# Substitutions in a minibinder against a Nocardia subtilisin inhibitor domain

A loop phenylalanine marks the site on this target, a subtilisin inhibitor domain-containing protein from Nocardia. Nonpolar strand residues and a proline-rich loop make up much of the remaining surface facing the 71-residue helical minibinder. All structures and changes in binding described here are computed, not measured.

Target sequence: MSAVAAGMAVAALAAAPAQADPPPGPDLSALILTVTHGNTPVRTAVLMCSPMALGTHPQAVSACDELNAVGGNFDALRGQPIRFCSMLYDPVTLTADGFWHGTPVSWRQSFPNQCMAINHSNYVFTF

Starting binder: NDDDDVELVKEVLSAIMRAQGKNKDGKDYAKEAYEEVKELADKFMESGKLSPPFVEMIKTLLEYFKSQIKN

Computed backbone of the complex, before any changes:
């Protein structure tokens, strides 16, 4: 979403939210990541990317590098194409909740099956 | 264990969010975040159930917020 600032009189309601005006609070990037089959969480990882790459994620540095490459935009993550994905419906939901450089994050996306979900990232949801 | 790690992180993130909401202009955000995270960390570390990578993460967060406190 593009930011618009401007002088604004009445048009203040037209100003989109997007541009960061005051800096957010401390530069924290820390997230709880989950992979859920149906309604029961299967895997959970804690990932901190700022002030440094830490957490319970087994590949925290690589996961943080992947997120940094897309500016924390989880929708923009691109994994490697998987050569074969069945279209069998066995849904998997990926979530991320926390902060990215001081900005709250609440992201969720469902996939038809695990093969499709794995294709969404190389590292971030590999745990 | 992993359940205790995840629960602490949920409480820590909630505490940081509360500190951020109370201090929109940023004056006391770091101090409030530091104090709440420290209280939670002390509570959970007393349990002895936190994994080592998570203990390091919490210590890093505490040092970070402490360094951001403005006098």
């Amino acid at each position: 979403m593009s930011a618009v600032a401007a002088g604004m009189a009445v048009a203040a309601l037209a100003a989109a939210p997007a541009q960061a005006d005051p800096p957010p609070g401390p530069d924290l990037s820390a997230l709880i990541l989950t992979v859920t089959h149906g309604n029961t969480p299967v895997r959970t990882a804690v990932l901190m990317c700022s002030p440094m790459a830490l957490g319970t994620h087994p590949q925290a540095v690589s996961a943080c590098d992947e997120l940094n490459a897309v500016g924390g935009n989880f929708d923009a993550l691109r994994g490697q194409p998987i050569r074969f994905c069945s279209m069998l419906y066995d849904p998997v939901t990926l979530t991320a909740d926390g902060f990215w450089h001081g900005t709250p994050v609440s992201w969720r996306q469902s996939f038809p099956n695990q093969c499709m979900a794995i294709n969404h990232s190389n590292y971030v949801f590999t745990f | 264990n992993d359940d205790d790690d995840v629960e602490l992180v949920k409480e820590v993130l909630s505490a940081i969010m509360r500190a951020q909401g109370k201090n929109k202009d940023g004056k006391d955000y770091a101090k409030e975040a530091y104090e709440e995270v420290k209280e939670l960390a002390d509570k959970f570390m007393e349990s002895g159930k936190l994994s080592p990578p998570f203990v390091e993460m919490i210590k890093t967060l505490l040092e970070y917020f402490k360094s951001q406190i403005k006098n």

Initially, binder helix 1 lies along target I32 and F99, helix 2 meets target G25 and P26, and helix 3 extends from target T56 past M48 to P26. Each design is compared with the parent sequence, meaning the best so far, and only an improvement replaces it.

## M17R

M17R, in helix 1, is predicted to improve binding and is carried forward. Arginine keeps methionine's contact with target F99 and also reaches P104, while binder A30 gains contact with target P26. Arginine may suit this position because its long stem can cover nonpolar groups while its charged tip stays hydrated.

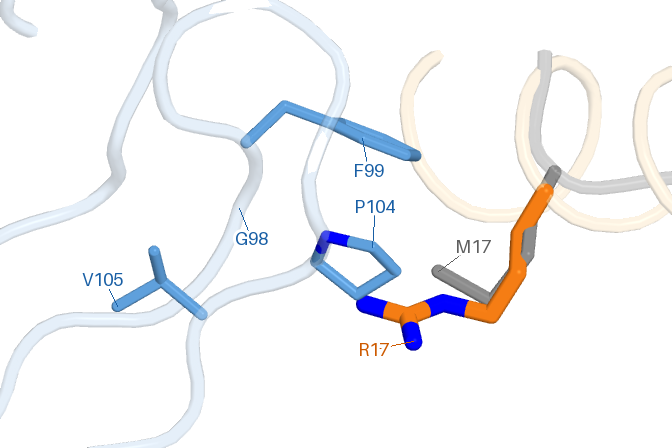
M17R near target F99 and P104, with the old side chain gray, the new one orange and target residues blue. In every panel, a dashed line is a polar contact in that particular model; the text goes by what most predictions agree on, which may be fewer bonds.

## Q20Y

The calculation disfavors Q20Y in helix 1. Glutamine hydrogen-bonds to the backbone of target G102, whereas tyrosine rests against target P26, which loses its contact with binder A30. The ring appears to be a poor exchange for the polar link.

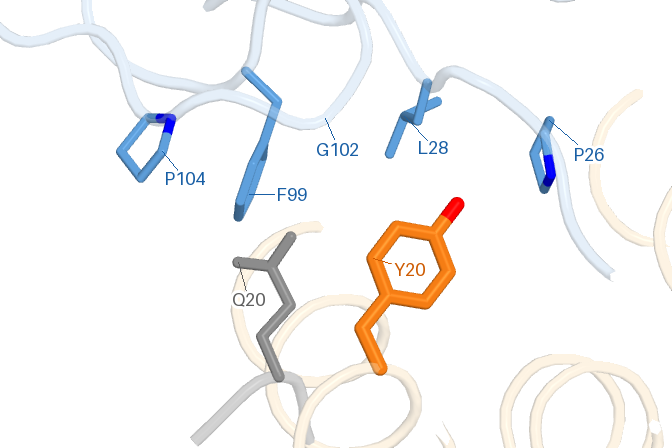
Q20Y with target P26, F99 and G102.

## Y64F

Predicted binding is essentially unchanged by Y64F in helix 3, so tyrosine stays. Removing the hydroxyl eliminates a hydrogen bond to the backbone of target D27, but the ring still meets target P26, D27 and P51 and adds L28. Gains elsewhere, including a hydrogen bond from binder R17 to the target V105 backbone, may compensate.

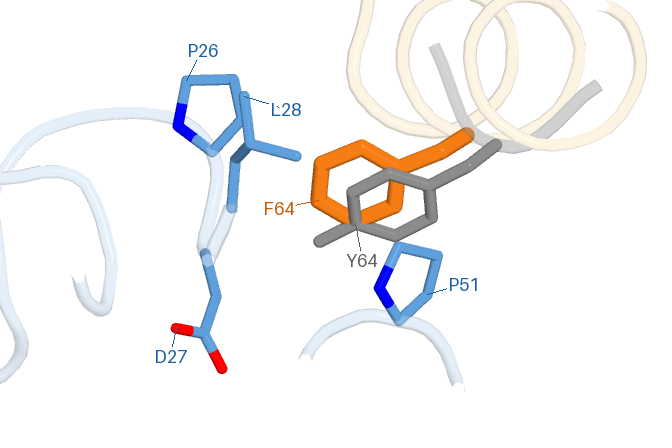
Y64F with target P26, D27, L28 and P51.

## I16V

I16V, in helix 1, is neutral in the calculation and is not adopted. Both side chains touch target L28 and F99, suggesting that isoleucine's extra carbon contributes little.

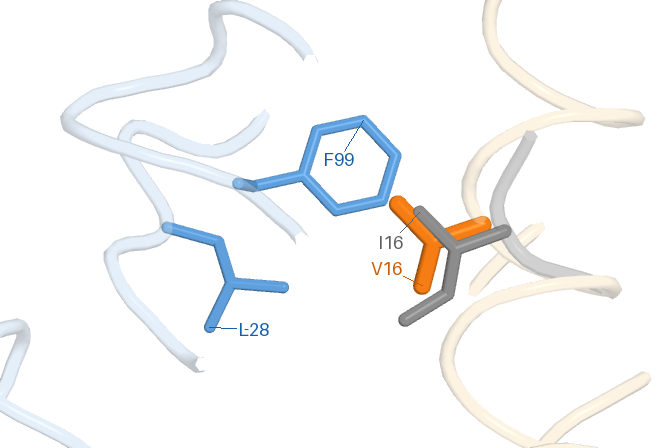
I16V beside target L28 and F99.

## M57A

The modelled interface deteriorates sharply with M57A in helix 3. Methionine covers the target strand residues V46 and M48, but alanine only grazes target L54, and binder T60 loses contact with that leucine. A methyl group is probably too small to cover this hydrophobic patch.

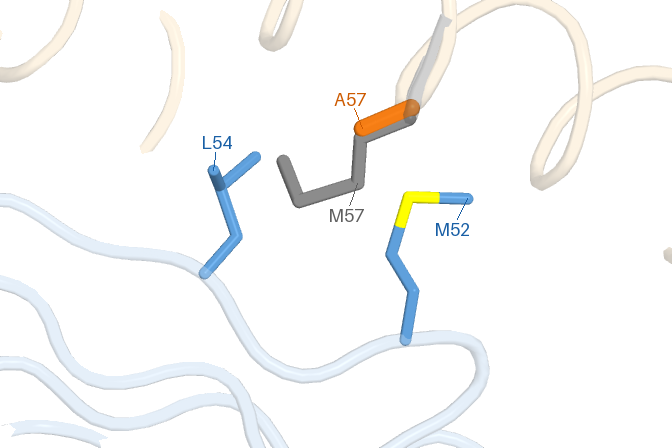
M57A near target M52 and L54, with the old binder superimposed on the new pose.

## F65V

The design with F65V in helix 3 is predicted to bind worse. Phenylalanine reaches target P26, while valine makes no consistent contact. Binder Y29 and A30 also leave P26, and binder Q20 loses its hydrogen bond. Although binder T60 and Y64 gain contacts, the large ring seems to help organize the binder around the proline.

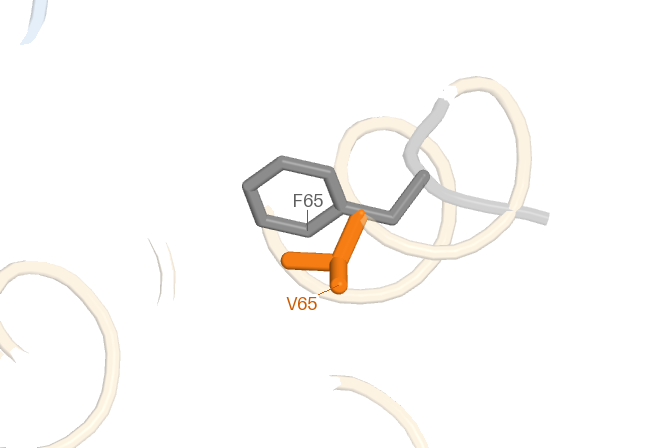
F65V, with the old binder superimposed on the new pose and no target residue near enough to draw.

## L13V

L13V, in helix 1, is strongly disfavored by the calculation. Valine retains leucine's partners, target I32 and F99, and adds G98, so local contacts do not explain the result. Its shorter, β-branched side chain is less suited to a helix and may shift the binder: A30 and Q68 of the binder lose target P26, and binder T60 loses target M48.

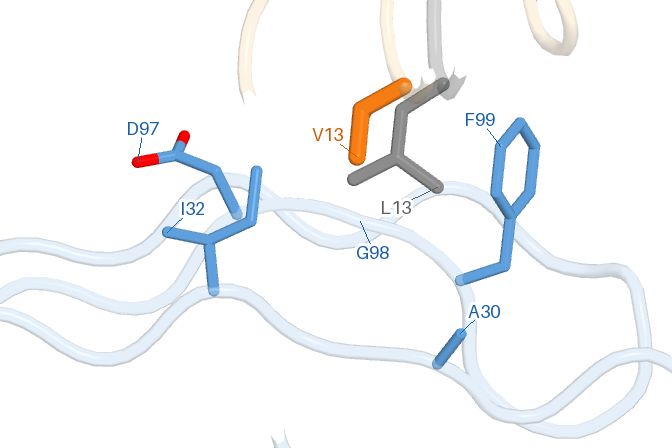
L13V with target I32, G98 and F99.

## R17G

R17G leaves predicted binding about the same, and the parent sequence keeps arginine in helix 1. Glycine gives up target P104 and only brushes F99. The contacts do not explain this tolerance, which cautions against crediting the earlier M17R gain to P104.

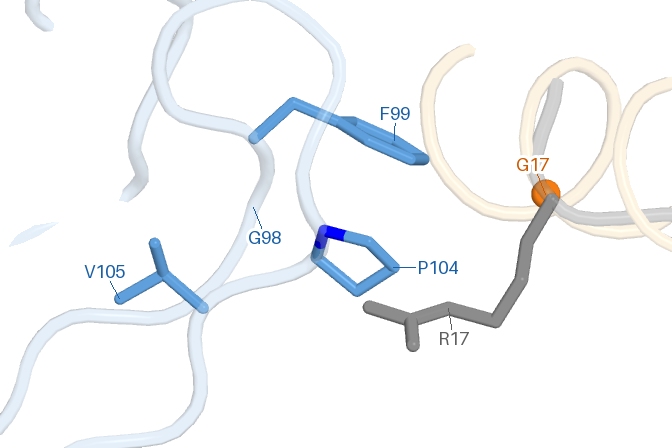
R17G near target F99 and P104.

## Q20A

Q20A is predicted to impair binding. Alanine cannot supply the hydrogen bond from helix 1 to target G102 and finds no stable partner. Binder I16, M57 and T60 also lose target L28, V46 and M48, respectively. With both a small and a large replacement disfavored, glutamine's amide is the likely useful feature.

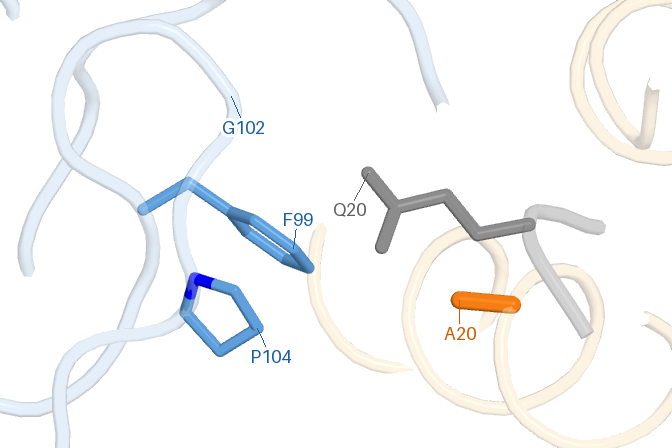
Q20A with target F99, G102 and P104.

## M57F

The modelled interface improves with M57F, and this helix 3 substitution joins M17R in the parent sequence. Phenylalanine contacts target V46 and M48 as methionine does, and binder F65 gains target L28. A broad, rigid ring plausibly covers the nonpolar strand better than a flexible chain.

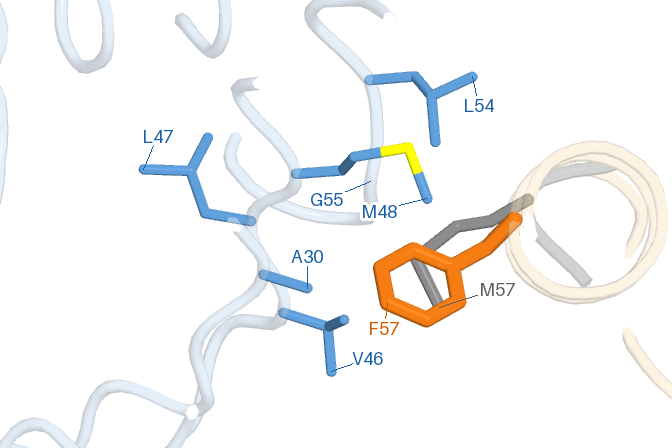
M57F with target V46, M48 and L54.

## Y64W

Y64W, in helix 3, is predicted to impair binding severely. Tryptophan keeps target P26, D27, L28 and P51 but loses the hydrogen bond to the D27 backbone. Because Y64F tolerates that loss, bulk is the likelier cause. Consistent with a displaced helix, binder L61 and F65 separate from target L28, and binder T60 from target M48.

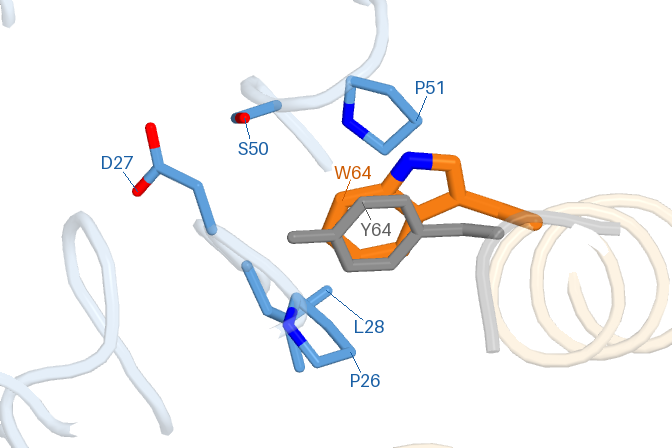
Y64W with target P26, D27, L28 and P51.

## Q20I

With Q20I in helix 1, the modelled interface deteriorates. Isoleucine meets target P26 and F99 in place of glutamine's hydrogen bond to G102 and contact with P104, and binder Q68 loses target P26. Nonpolar contacts again seem unable to replace the backbone link.

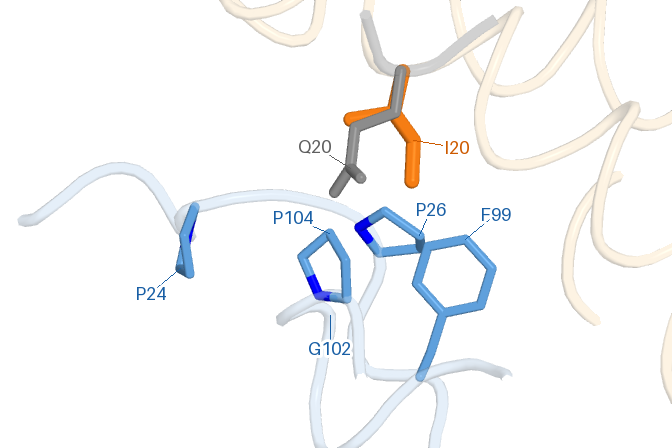
Q20I with target P26, F99, G102 and P104.

## Q68S

The calculation is indifferent to Q68S in helix 3, and glutamine is retained. Serine still touches target P26, although binder R17 loses target F99. Side-chain length appears to matter little here.

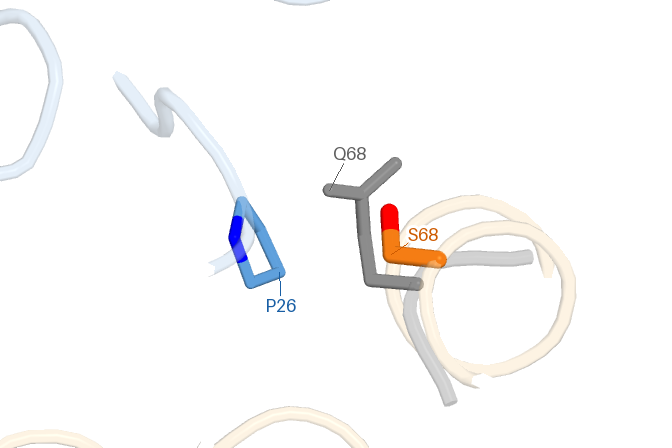
Q68S beside target P26.

## F54W

The design carrying F54W in helix 3 is predicted to bind much worse. Tryptophan preserves the contacts with target V46 and T56 and adds G55. However, binder F57 loses target V46, and binder T60 loses target M48 and L54, suggesting that the larger ring pries its neighbors away.

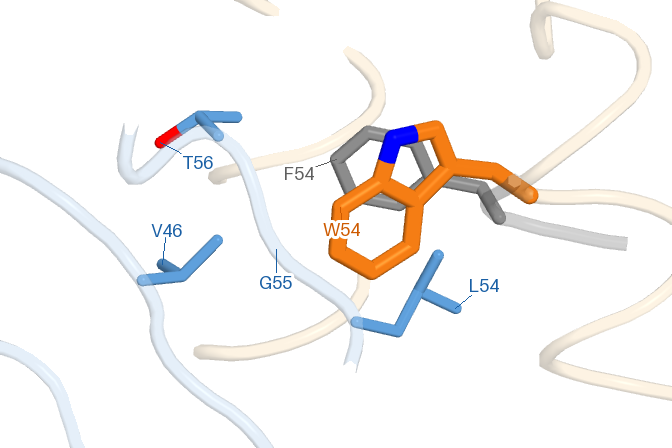
F54W near target V46, G55 and T56, with the old binder superimposed on the new pose.

## F57L

F57L, in helix 3, is disfavored by the calculation. Leucine holds target M48 but no longer reaches V46, while binder T60 loses target M48 and binder F65 loses target L28. Together with the alanine and methionine results, this suggests that the position needs reach as well as hydrophobicity.

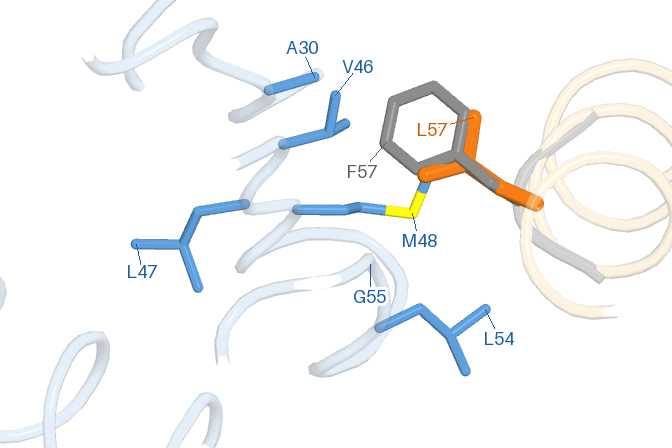
F57L with target V46, M48 and L54.

## V9A

The calculation favors V9A in helix 1, and it enters the parent sequence. Alanine keeps target I32 and relinquishes V46, while binder F57 gains target A30 and G55. The smaller residue may give that ring room to settle, although V9A is not examined without F57.

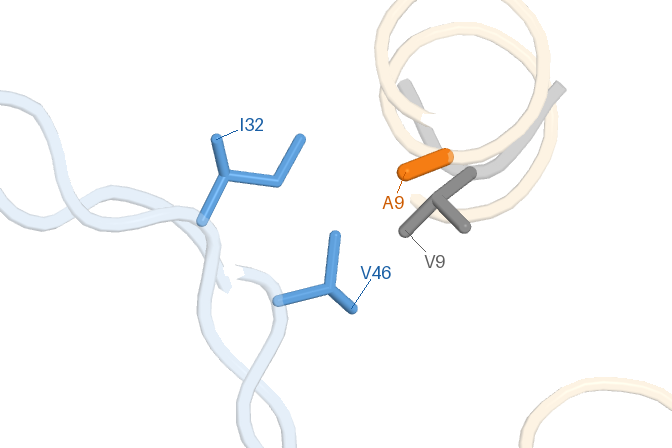
V9A beside target I32 and V46.

## Y64F with F57 and A9

In the updated parent sequence, Y64F again makes no appreciable difference to predicted binding and is not kept. The helix 3 ring retains target P26, D27, L28 and P51 without the hydrogen bond to D27. No compensating contacts appear this time, which supports the ring mattering more than the hydroxyl.

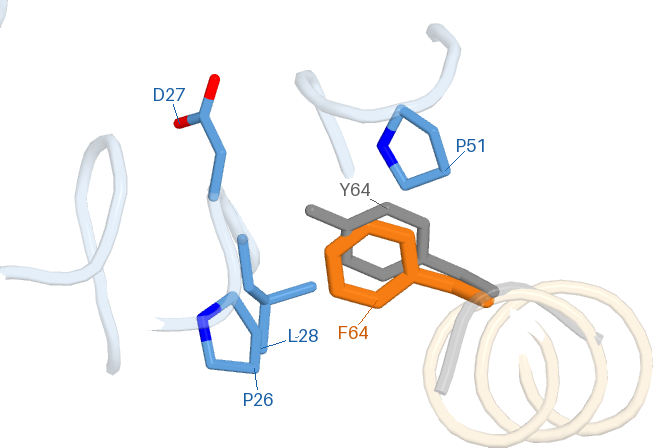
Y64F among target P26, D27, L28 and P51.

## M17R, M57F and V9A together

The best design combines these three substitutions. It is predicted to bind far better than the starting binder, and its interface is modelled with confidence.

Final binder: NDDDDVELAKEVLSAIRRAQGKNKDGKDYAKEAYEEVKELADKFMESGKLSPPFVEFIKTLLEYFKSQIKN

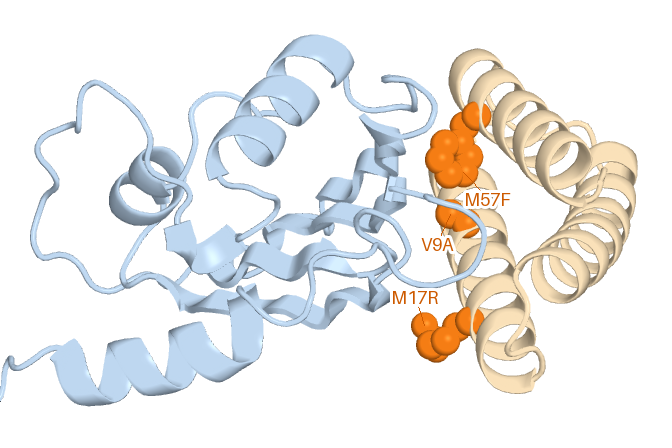
The final complex, with the target pale blue, the binder pale orange and side chains that differ from the start as orange spheres.

The predictions favor a closely fitted, largely nonpolar interface carried by helices 1 and 3. In helix 3, they favor phenylalanine at 57 over target V46 and M48, phenylalanine at 54 beside target T56, and, against the proline-rich loop, tyrosine or phenylalanine at 64 and phenylalanine at 65. In helix 1, they favor leucine at 13 against target I32 and F99, glutamine at 20 for the target G102 backbone, and a small alanine at 9 when binder F57 is present. Arginine is preferred to methionine at 17, though glycine does about as well, and positions 16 and 68 tolerate the shorter residues tried.

The binder changes to avoid, according to the calculation, are tryptophan at 54 or 64, smaller side chains at 13, 57 or 65, and exchanging the amide at 20 for a nonpolar or aromatic group.